Substitutions in a minibinder against a DNA repair methyltransferase

Our target is methylated-DNA--protein-cysteine methyltransferase from the Terrabacteria group, possibly a single domain of it. The site includes two largely helical stretches and their neighbouring loops, where hydrophobic side chains lie among polar and positively charged ones.

The target sequence is: MSKYAFYDFEFGILKIGYTATAIIFLKQADQIDADNEPSALSDLAFDQVRAYLKGQRRTFDFPYVLHGTEFQKKVWNALCQIPYGETRTYKQIAAVLGSPKASRAVGLANSKNPMMVVVPCHRVIGTDGALTGYAGGLDMKKALLELEQNGVPCFQ

Our starting minibinder, 90 residues long, is: GEEEKKEIYELFKEAKEGFSDPQIQAEIMLEGFEFVLPPEFLESVSKEEMLHALRVVFENEKHYKFIVDMAKKESPEELMRLVLEIGRAQ

Structure prediction before any mutation:
Amino acid sequence: MSKYAFYDFEFGILKIGYTATAIIFLKQADQIDADNEPSALSDLAFDQVRAYLKGQRRTFDFPYVLHGTEFQKKVWNALCQIPYGETRTYKQIAAVLGSPKASRAVGLANSKNPMMVVVPCHRVIGTDGALTGYAGGLDMKKALLELEQNGVPCFQ
Amino acid sequence: GEEEKKEIYELFKEAKEGFSDPQIQAEIMLEGFEFVLPPEFLESVSKEEMLHALRVVFENEKHYKFIVDMAKKESPEELMRLVLEIGRAQ
């Protein structure tokens, strides 16, 4: 059974989805579109995201589960290996997965990331093909990369 | 449009050449189709049926070659209808 909590943050509204035991969803939302049910678990996750955005934390240790296809999970797990402050291209991620020509497929999976920041899709750069040729939230992606390069936020 | 046809065509080639597991190949293609197909179409056919049909296409070289040839000509919606026909015939 899933519940949701919503928090104001630097880029608008952060929607956090969770079960009794794990965070399952963490993304910017345009509006509050479910019952708002904060819990100790969702508060913990939000506190860590807030600390990251302030440049005070680089890693996350709240419990979470990534739901998706086997291919999506392979991509997301590979993204999680990109160190803070570093970037990779979609082609480089495809190569890590053993399929160096599969950058479009990687880009599609990257666009479906359920857990922003924790799965660091912002650390993947370059073109991922026409199917995902624009990045919703490009301003946020750029701000997060600048945060990681400078160690301090450049956003309000 | 022509851009969506090209992207679906290229994605079929990418899935076929980059992976050997028909289940993974089908997952990749379903994700690509979900990006370009109308919501009304996606509501009218289950994910499970589309995934099964795509897997059947990748499991048979004759089906794969037919679908890739048609991907150059047909809209993504018409192409998925052909894919579903193949899946239902099995």

Every structure and binding effect we discuss is predicted by computer, and none is measured.

At the start, the binder's first helix meets the target from Ser99 to Leu108 and reaches the loop around Leu131. Its second helix spans the target from Thr69 and Phe71 across to Lys112. We compare each candidate with the current lead, the best design so far.

Does the p.Glu31Leu variant still hold onto the target as well as the starting design? Yes, and it is predicted to hold far better. In the binder's second helix, Glu31 hydrogen-bonds to target Gln72 and the backbone of Ala109 while resting against Leu108 and Lys112. Leucine gives up the hydrogen bonds, but fits against all these residues and target Phe71 too. The likely lesson is that this spot is hydrophobic enough that burying a carboxylate costs more than its hydrogen bonds repay. This candidate becomes the current lead.

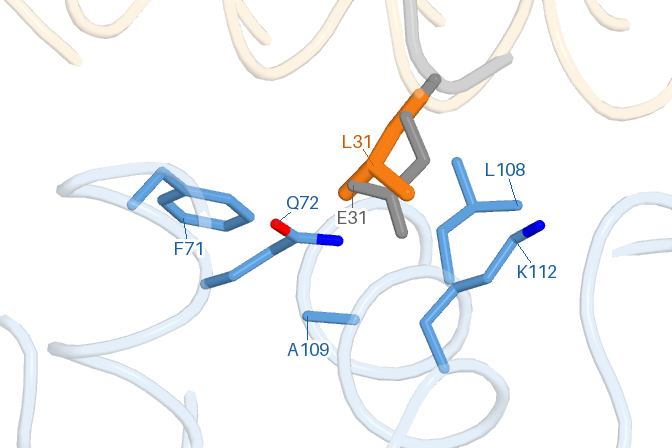
Binder p.Glu31Leu beside target Phe71, Gln72, Leu108, Ala109 and Lys112, with the old side chain gray, the new one orange and target residues blue. In every panel, a dashed line is a polar contact in that particular model; the text follows the consensus of the predictions, so the two can differ.

Does p.Gly18Glu + p.Phe35Glu hurt binding? No, predicted binding is essentially unchanged. In the binder's first helix, Glu18 keeps glycine's backbone hydrogen bond to target Ser99, adds one to the backbone of Lys101 and touches Ala102. In the second helix, Phe35 lies against target Leu108, Lys112 and Leu131, whereas Glu35 keeps Leu108, leaves Leu131 and forms a salt bridge with Lys112. Binder Glu7 and Leu11 lose some packing, so gains and losses may cancel. Neither substitution is kept.

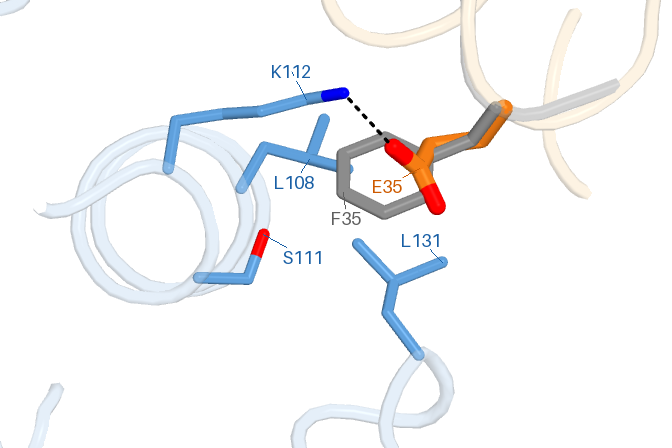
Binder p.Phe35Glu with target Leu108, Ser111, Lys112 and Leu131.

Can you tell me whether p.His63Glu + p.Ala89Lys affects binding? It seems to: predicted binding improves. These positions lie in the binder's fifth and sixth helices, and neither is in steady contact with the target before or after. Binder Glu10 regains a contact with target Arg104 that it lost in the first candidate, but the contacts do not really explain the gain, and we cannot credit either substitution alone. Both join p.Glu31Leu in the current lead.

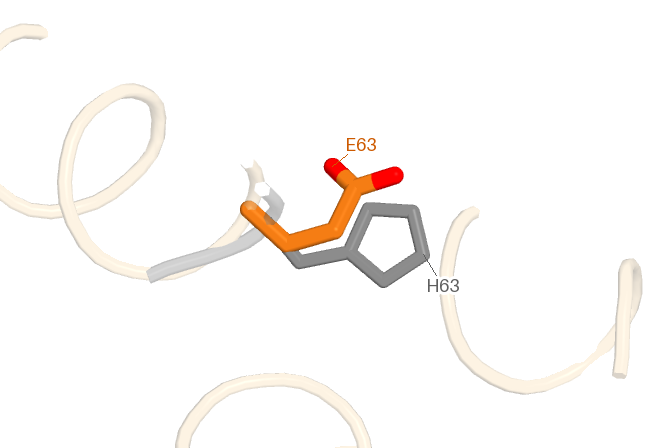
Binder p.His63Glu, with no target residue near enough to be drawn.

Is complex formation favoured or disfavoured by p.Glu14Phe + p.Gly18Glu? Strongly disfavoured, the prediction says. In the lead's first helix, Glu14 nestles against target Lys101, Ala102 and Arg104 and hydrogen-bonds to the backbone of Arg104 and Ala105, while Gly18 bonds to target Ser99. The variant cannot be placed reliably, so we have no new contacts to read. A phenyl ring cannot replace those glutamate hydrogen bonds, and Glu18 was tolerated in an earlier pair, which casts suspicion on Phe14 without isolating it. The lead stands.

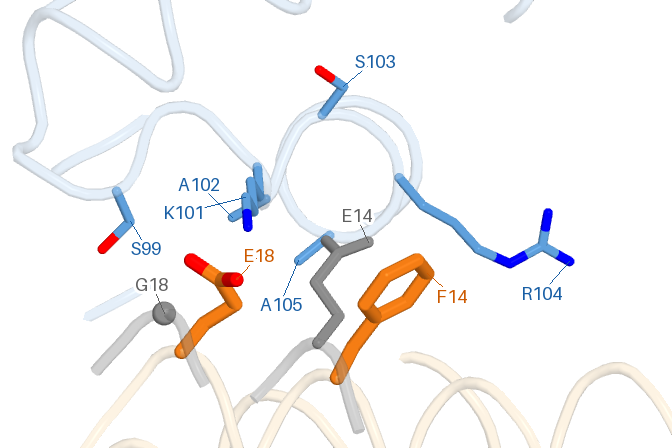
Binder p.Glu14Phe + p.Gly18Glu with target Ser99 and Lys101 through Ala105.

Suppose someone swaps in p.Glu7Pro + p.Glu14Gln. Would that be an upgrade? No, it is a large predicted downgrade. In the binder's first helix, Glu7 forms a salt bridge with target Arg104 and touches Leu131; proline merely grazes Arg104 and may also disturb the helix. Binder Gln14 keeps the hydrogen bond to the backbone of target Ala105 but loses its hold on Arg104. A new salt bridge from binder Glu10 to that arginine apparently cannot compensate. Either substitution could be responsible, and both are dropped.

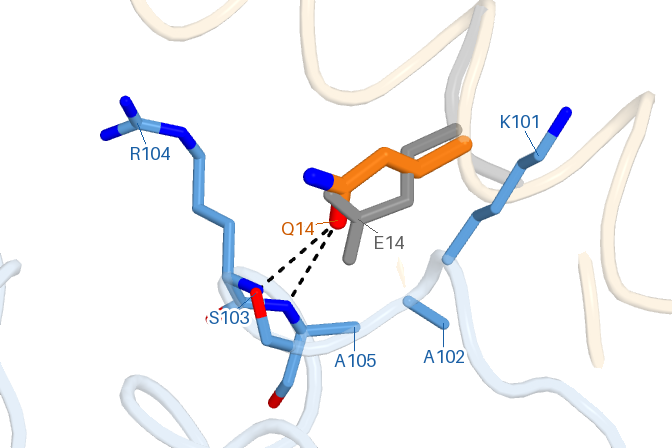
Binder p.Glu14Gln with target Lys101 through Ala105.

Does p.Leu11Val + p.Gly32Val compromise recognition of the target? Yes, modelled recognition suffers. Leu11, in the binder's first helix, reaches target Ala105 and Leu108, while the shorter valine meets Arg104 instead. In the second helix, Gly32 only brushes target Leu108, and Val32 settles against both Leu108 and Leu131. Added contact, you see, guarantees nothing. The loss of leucine's reach or valine's weaker preference for helices could be at work, and we keep the current lead.

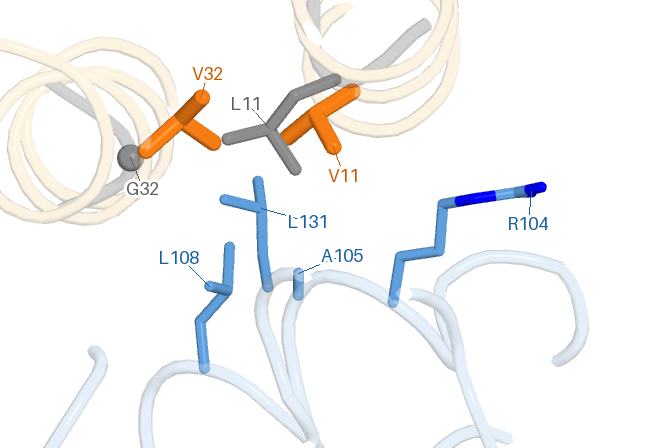
Binder p.Leu11Val + p.Gly32Val with target Arg104, Ala105, Leu108 and Leu131.

Does the p.Leu31Asp + p.Lys72Asp variant hold on as well as the lead? No, it is predicted to hold far less well. Binder Leu31 sits against target Leu108, Ala109 and Lys112 in the current lead, while binder Lys72, in the fifth helix, has no lasting target contact. No trustworthy arrangement emerges for the variant. A carboxylate at position 31 is a plausible culprit, given how much leucine improved on glutamate, although Asp72 may contribute. Neither goes forward.

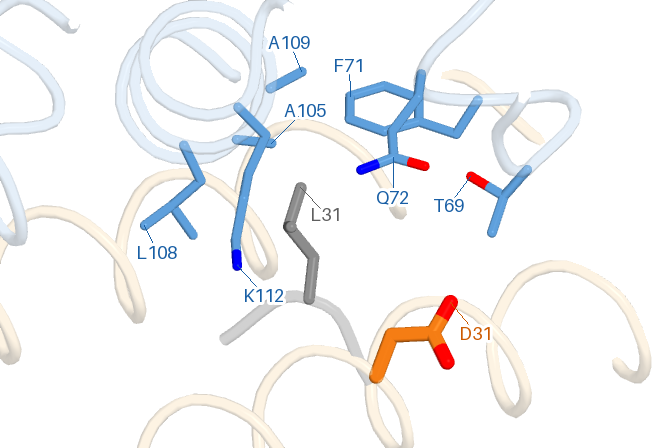
Binder p.Leu31Asp laid onto the lead's pose, with target residues including Phe71, Leu108, Ala109 and Lys112.

Does p.Glu27Ser hurt binding? Yes, it hurts predicted binding badly. From the binder's second helix, Glu27 lies along target Thr69 and Glu70 and hydrogen-bonds to the backbone of Glu70 and Phe71. Serine is left simply touching Phe71. Backbone amides at the start of a helix often lack partners, and a carboxylate suits them well; serine is uncharged and probably too short to reach. This time the loss belongs to a single substitution, and the lead keeps Glu27.

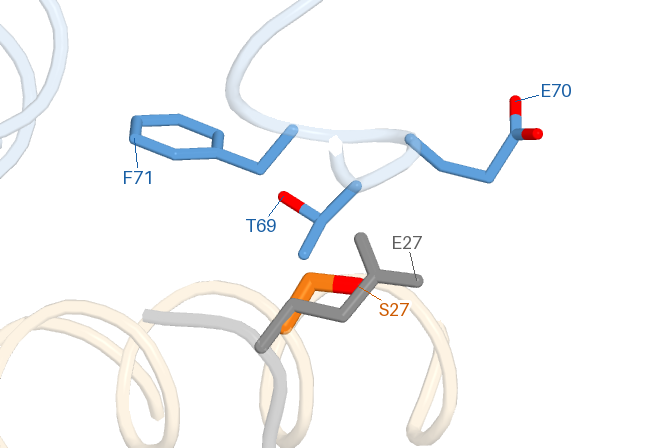
Binder p.Glu27Ser with target Thr69, Glu70 and Phe71.

Would you say p.Phe35Val affects how the binder binds? It doesn't appear to, as computed binding is about the same. In the current lead, Phe35 covers target Leu108, Lys112 and Thr132, whereas valine touches Leu131. Meanwhile binder Glu34 gains a salt bridge with target Lys112, and binder Leu31 meets target Gln72. The ring seems dispensable, or its neighbours make up for it. The lead is unchanged.

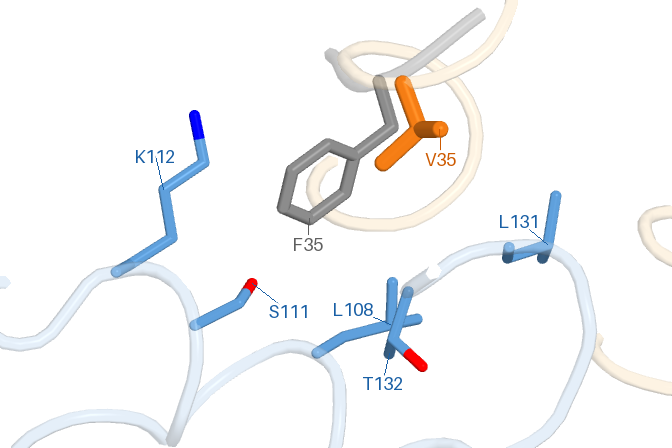
Binder p.Phe35Val with target Leu108, Ser111, Lys112, Leu131 and Thr132.

Is complex formation favoured or disfavoured by p.Glu7Asp + p.Glu27Leu? Heavily disfavoured in the computation, which finds no dependable placement for the variant. Aspartate shortens the binder side chain that pairs with target Arg104, and leucine removes the carboxylate that bonds to the backbone of target Glu70 and Phe71. The serine result suggests that the second change could suffice, but this pair does not separate them. Both are set aside.

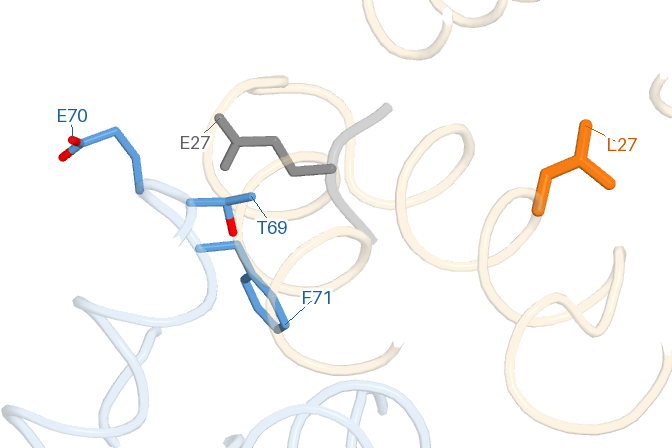
Binder p.Glu27Leu laid onto the lead's pose, with target Thr69, Glu70 and Phe71.

Suppose we put in p.Glu27Ser + p.Ile28Trp. Is that an upgrade for binding? No, it is a steep predicted downgrade. In the lead's second helix, Glu27 holds the target backbone while Ile28 fits against target Phe71 and Ala105. The variant's position is too uncertain to give new contacts. Since Ser27 is very costly alone, we learn only that tryptophan fails to rescue it. We stay with the lead.

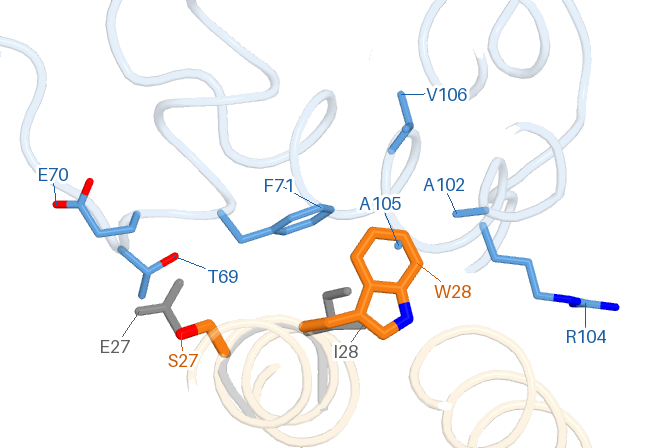
Binder p.Glu27Ser + p.Ile28Trp laid onto the lead's pose, with target residues including Thr69, Glu70, Phe71 and Ala105.

Does p.Glu14Leu compromise recognition? Yes, recognition is predicted to weaken. Binder Leu14 touches only target Ala102, giving up Lys101 and the backbone hydrogen bonds to Arg104 and Ala105. Binder Glu7, Glu10 and Leu11 lose packing as well. Notice that the same exchange helped at position 31. Here the carboxylate probably earns its place by satisfying backbone amides near the start of a target helix. Glu14 stays.

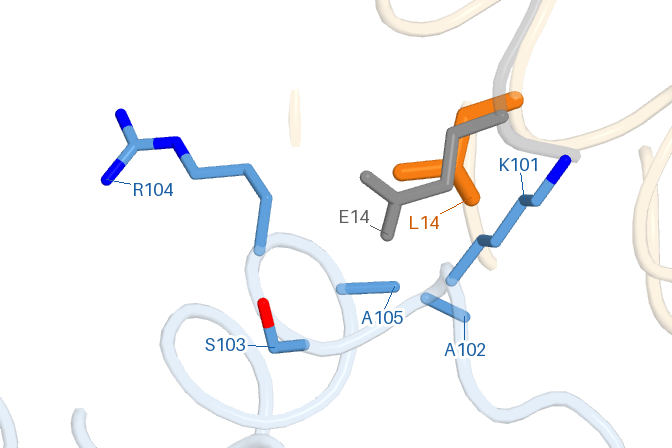
Binder p.Glu14Leu with target Lys101 through Ala105.

Does the p.Glu7Gln variant still hold on as well as before? Yes, about as well, by prediction. Binder Gln7 loses the salt bridge to target Arg104 but lies against Ala130 and Leu131, and binder Glu10 takes over the pairing with the arginine. That handover may be why the charge at position 7 can be spared. With no clear gain, the substitution is not kept.

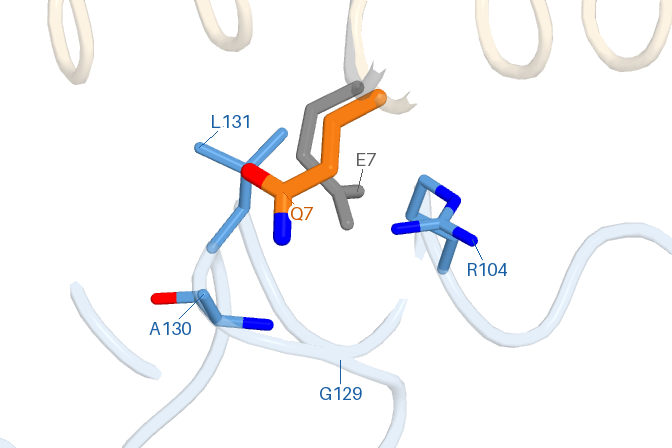
Binder p.Glu7Gln with target Arg104, Gly129, Ala130 and Leu131.

Does p.Leu31Trp hurt binding? Yes, the predicted loss is large. Binder Trp31 retains target Leu108 and Lys112 and extends to Thr69, Phe71 and Gln72, but leaves Ala109. Although new contacts appear elsewhere, binder Leu11 parts from target Ala105, binder Ile24 from target Phe71, and binder Glu27 loses its hydrogen bond to the backbone of target Glu70. We can infer that the bulky ring shifts the binder out of its better fit. The lead keeps leucine.

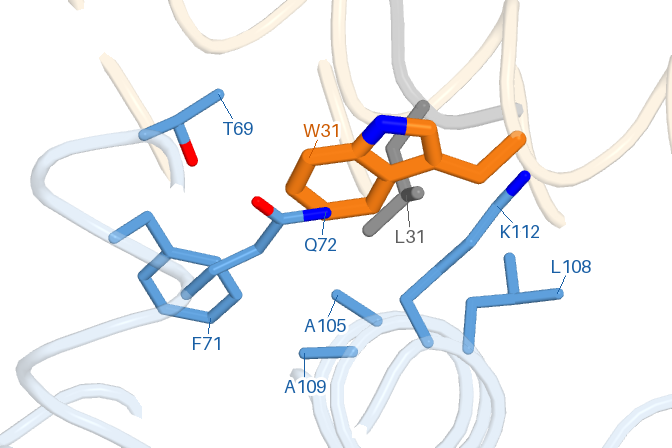
Binder p.Leu31Trp with target residues including Thr69, Phe71, Gln72, Leu108 and Lys112.

Can you tell me whether p.Phe35Lys affects binding? It doesn't appear to, since the prediction hardly moves. Binder Lys35 only skims target Leu108, abandoning the ring's contacts with Lys112 and Thr132. Binder Leu31 picks up target Gln72, while binder Glu7 loses target Leu131. Together with the valine result, this suggests that position 35 contributes less than its contacts imply. The lead remains.

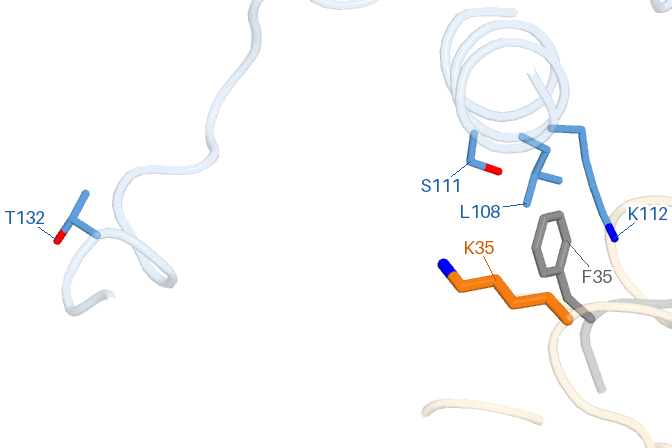
Binder p.Phe35Lys with target Leu108, Ser111, Lys112 and Thr132.

The best design overall carries p.Glu31Leu + p.His63Glu + p.Ala89Lys. It is predicted to bind far better than the start, and its interface is modelled with confidence.

Its sequence is: GEEEKKEIYELFKEAKEGFSDPQIQAEIMLLGFEFVLPPEFLESVSKEEMLHALRVVFENEKEYKFIVDMAKKESPEELMRLVLEIGRKQ

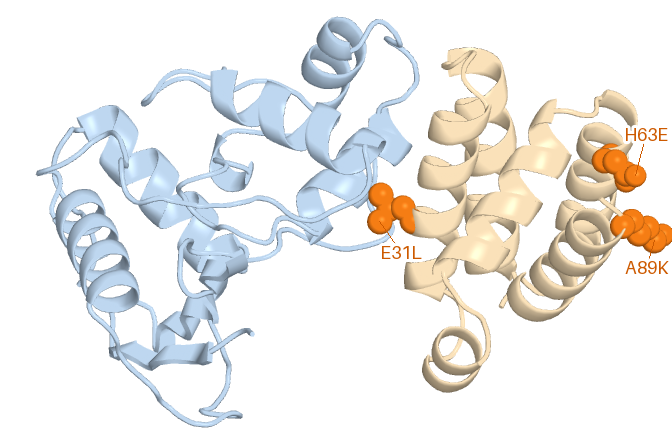
The whole final complex, with the target pale blue, the binder pale orange and the side chains that differ from the start as orange spheres.

What, then, does this target want? The predictions favour a medium-sized hydrophobic side chain, here leucine, at binder position 31, against target Leu108, Ala109 and Lys112. They also favour glutamates at binder positions 27 and 14, the first reaching the backbone of target Glu70 and Phe71, the second that of Arg104 and Ala105. Binder Leu11, Phe19, Ile24 and Ile28 supply hydrophobic cover around target Phe71, Ala105 and Leu108, though none is tested alone. Binder position 7 accepts glutamine, position 35 accepts quite different side chains, and Glu63 with Lys89 helps as a pair for reasons the contacts leave open.

The predictions argue against a carboxylate or a ring as large as tryptophan at binder position 31, and against removing the carboxylate at 14 or 27. With less certainty, because these come only in pairs, they also discourage proline at 7 and valines at 11 and 32.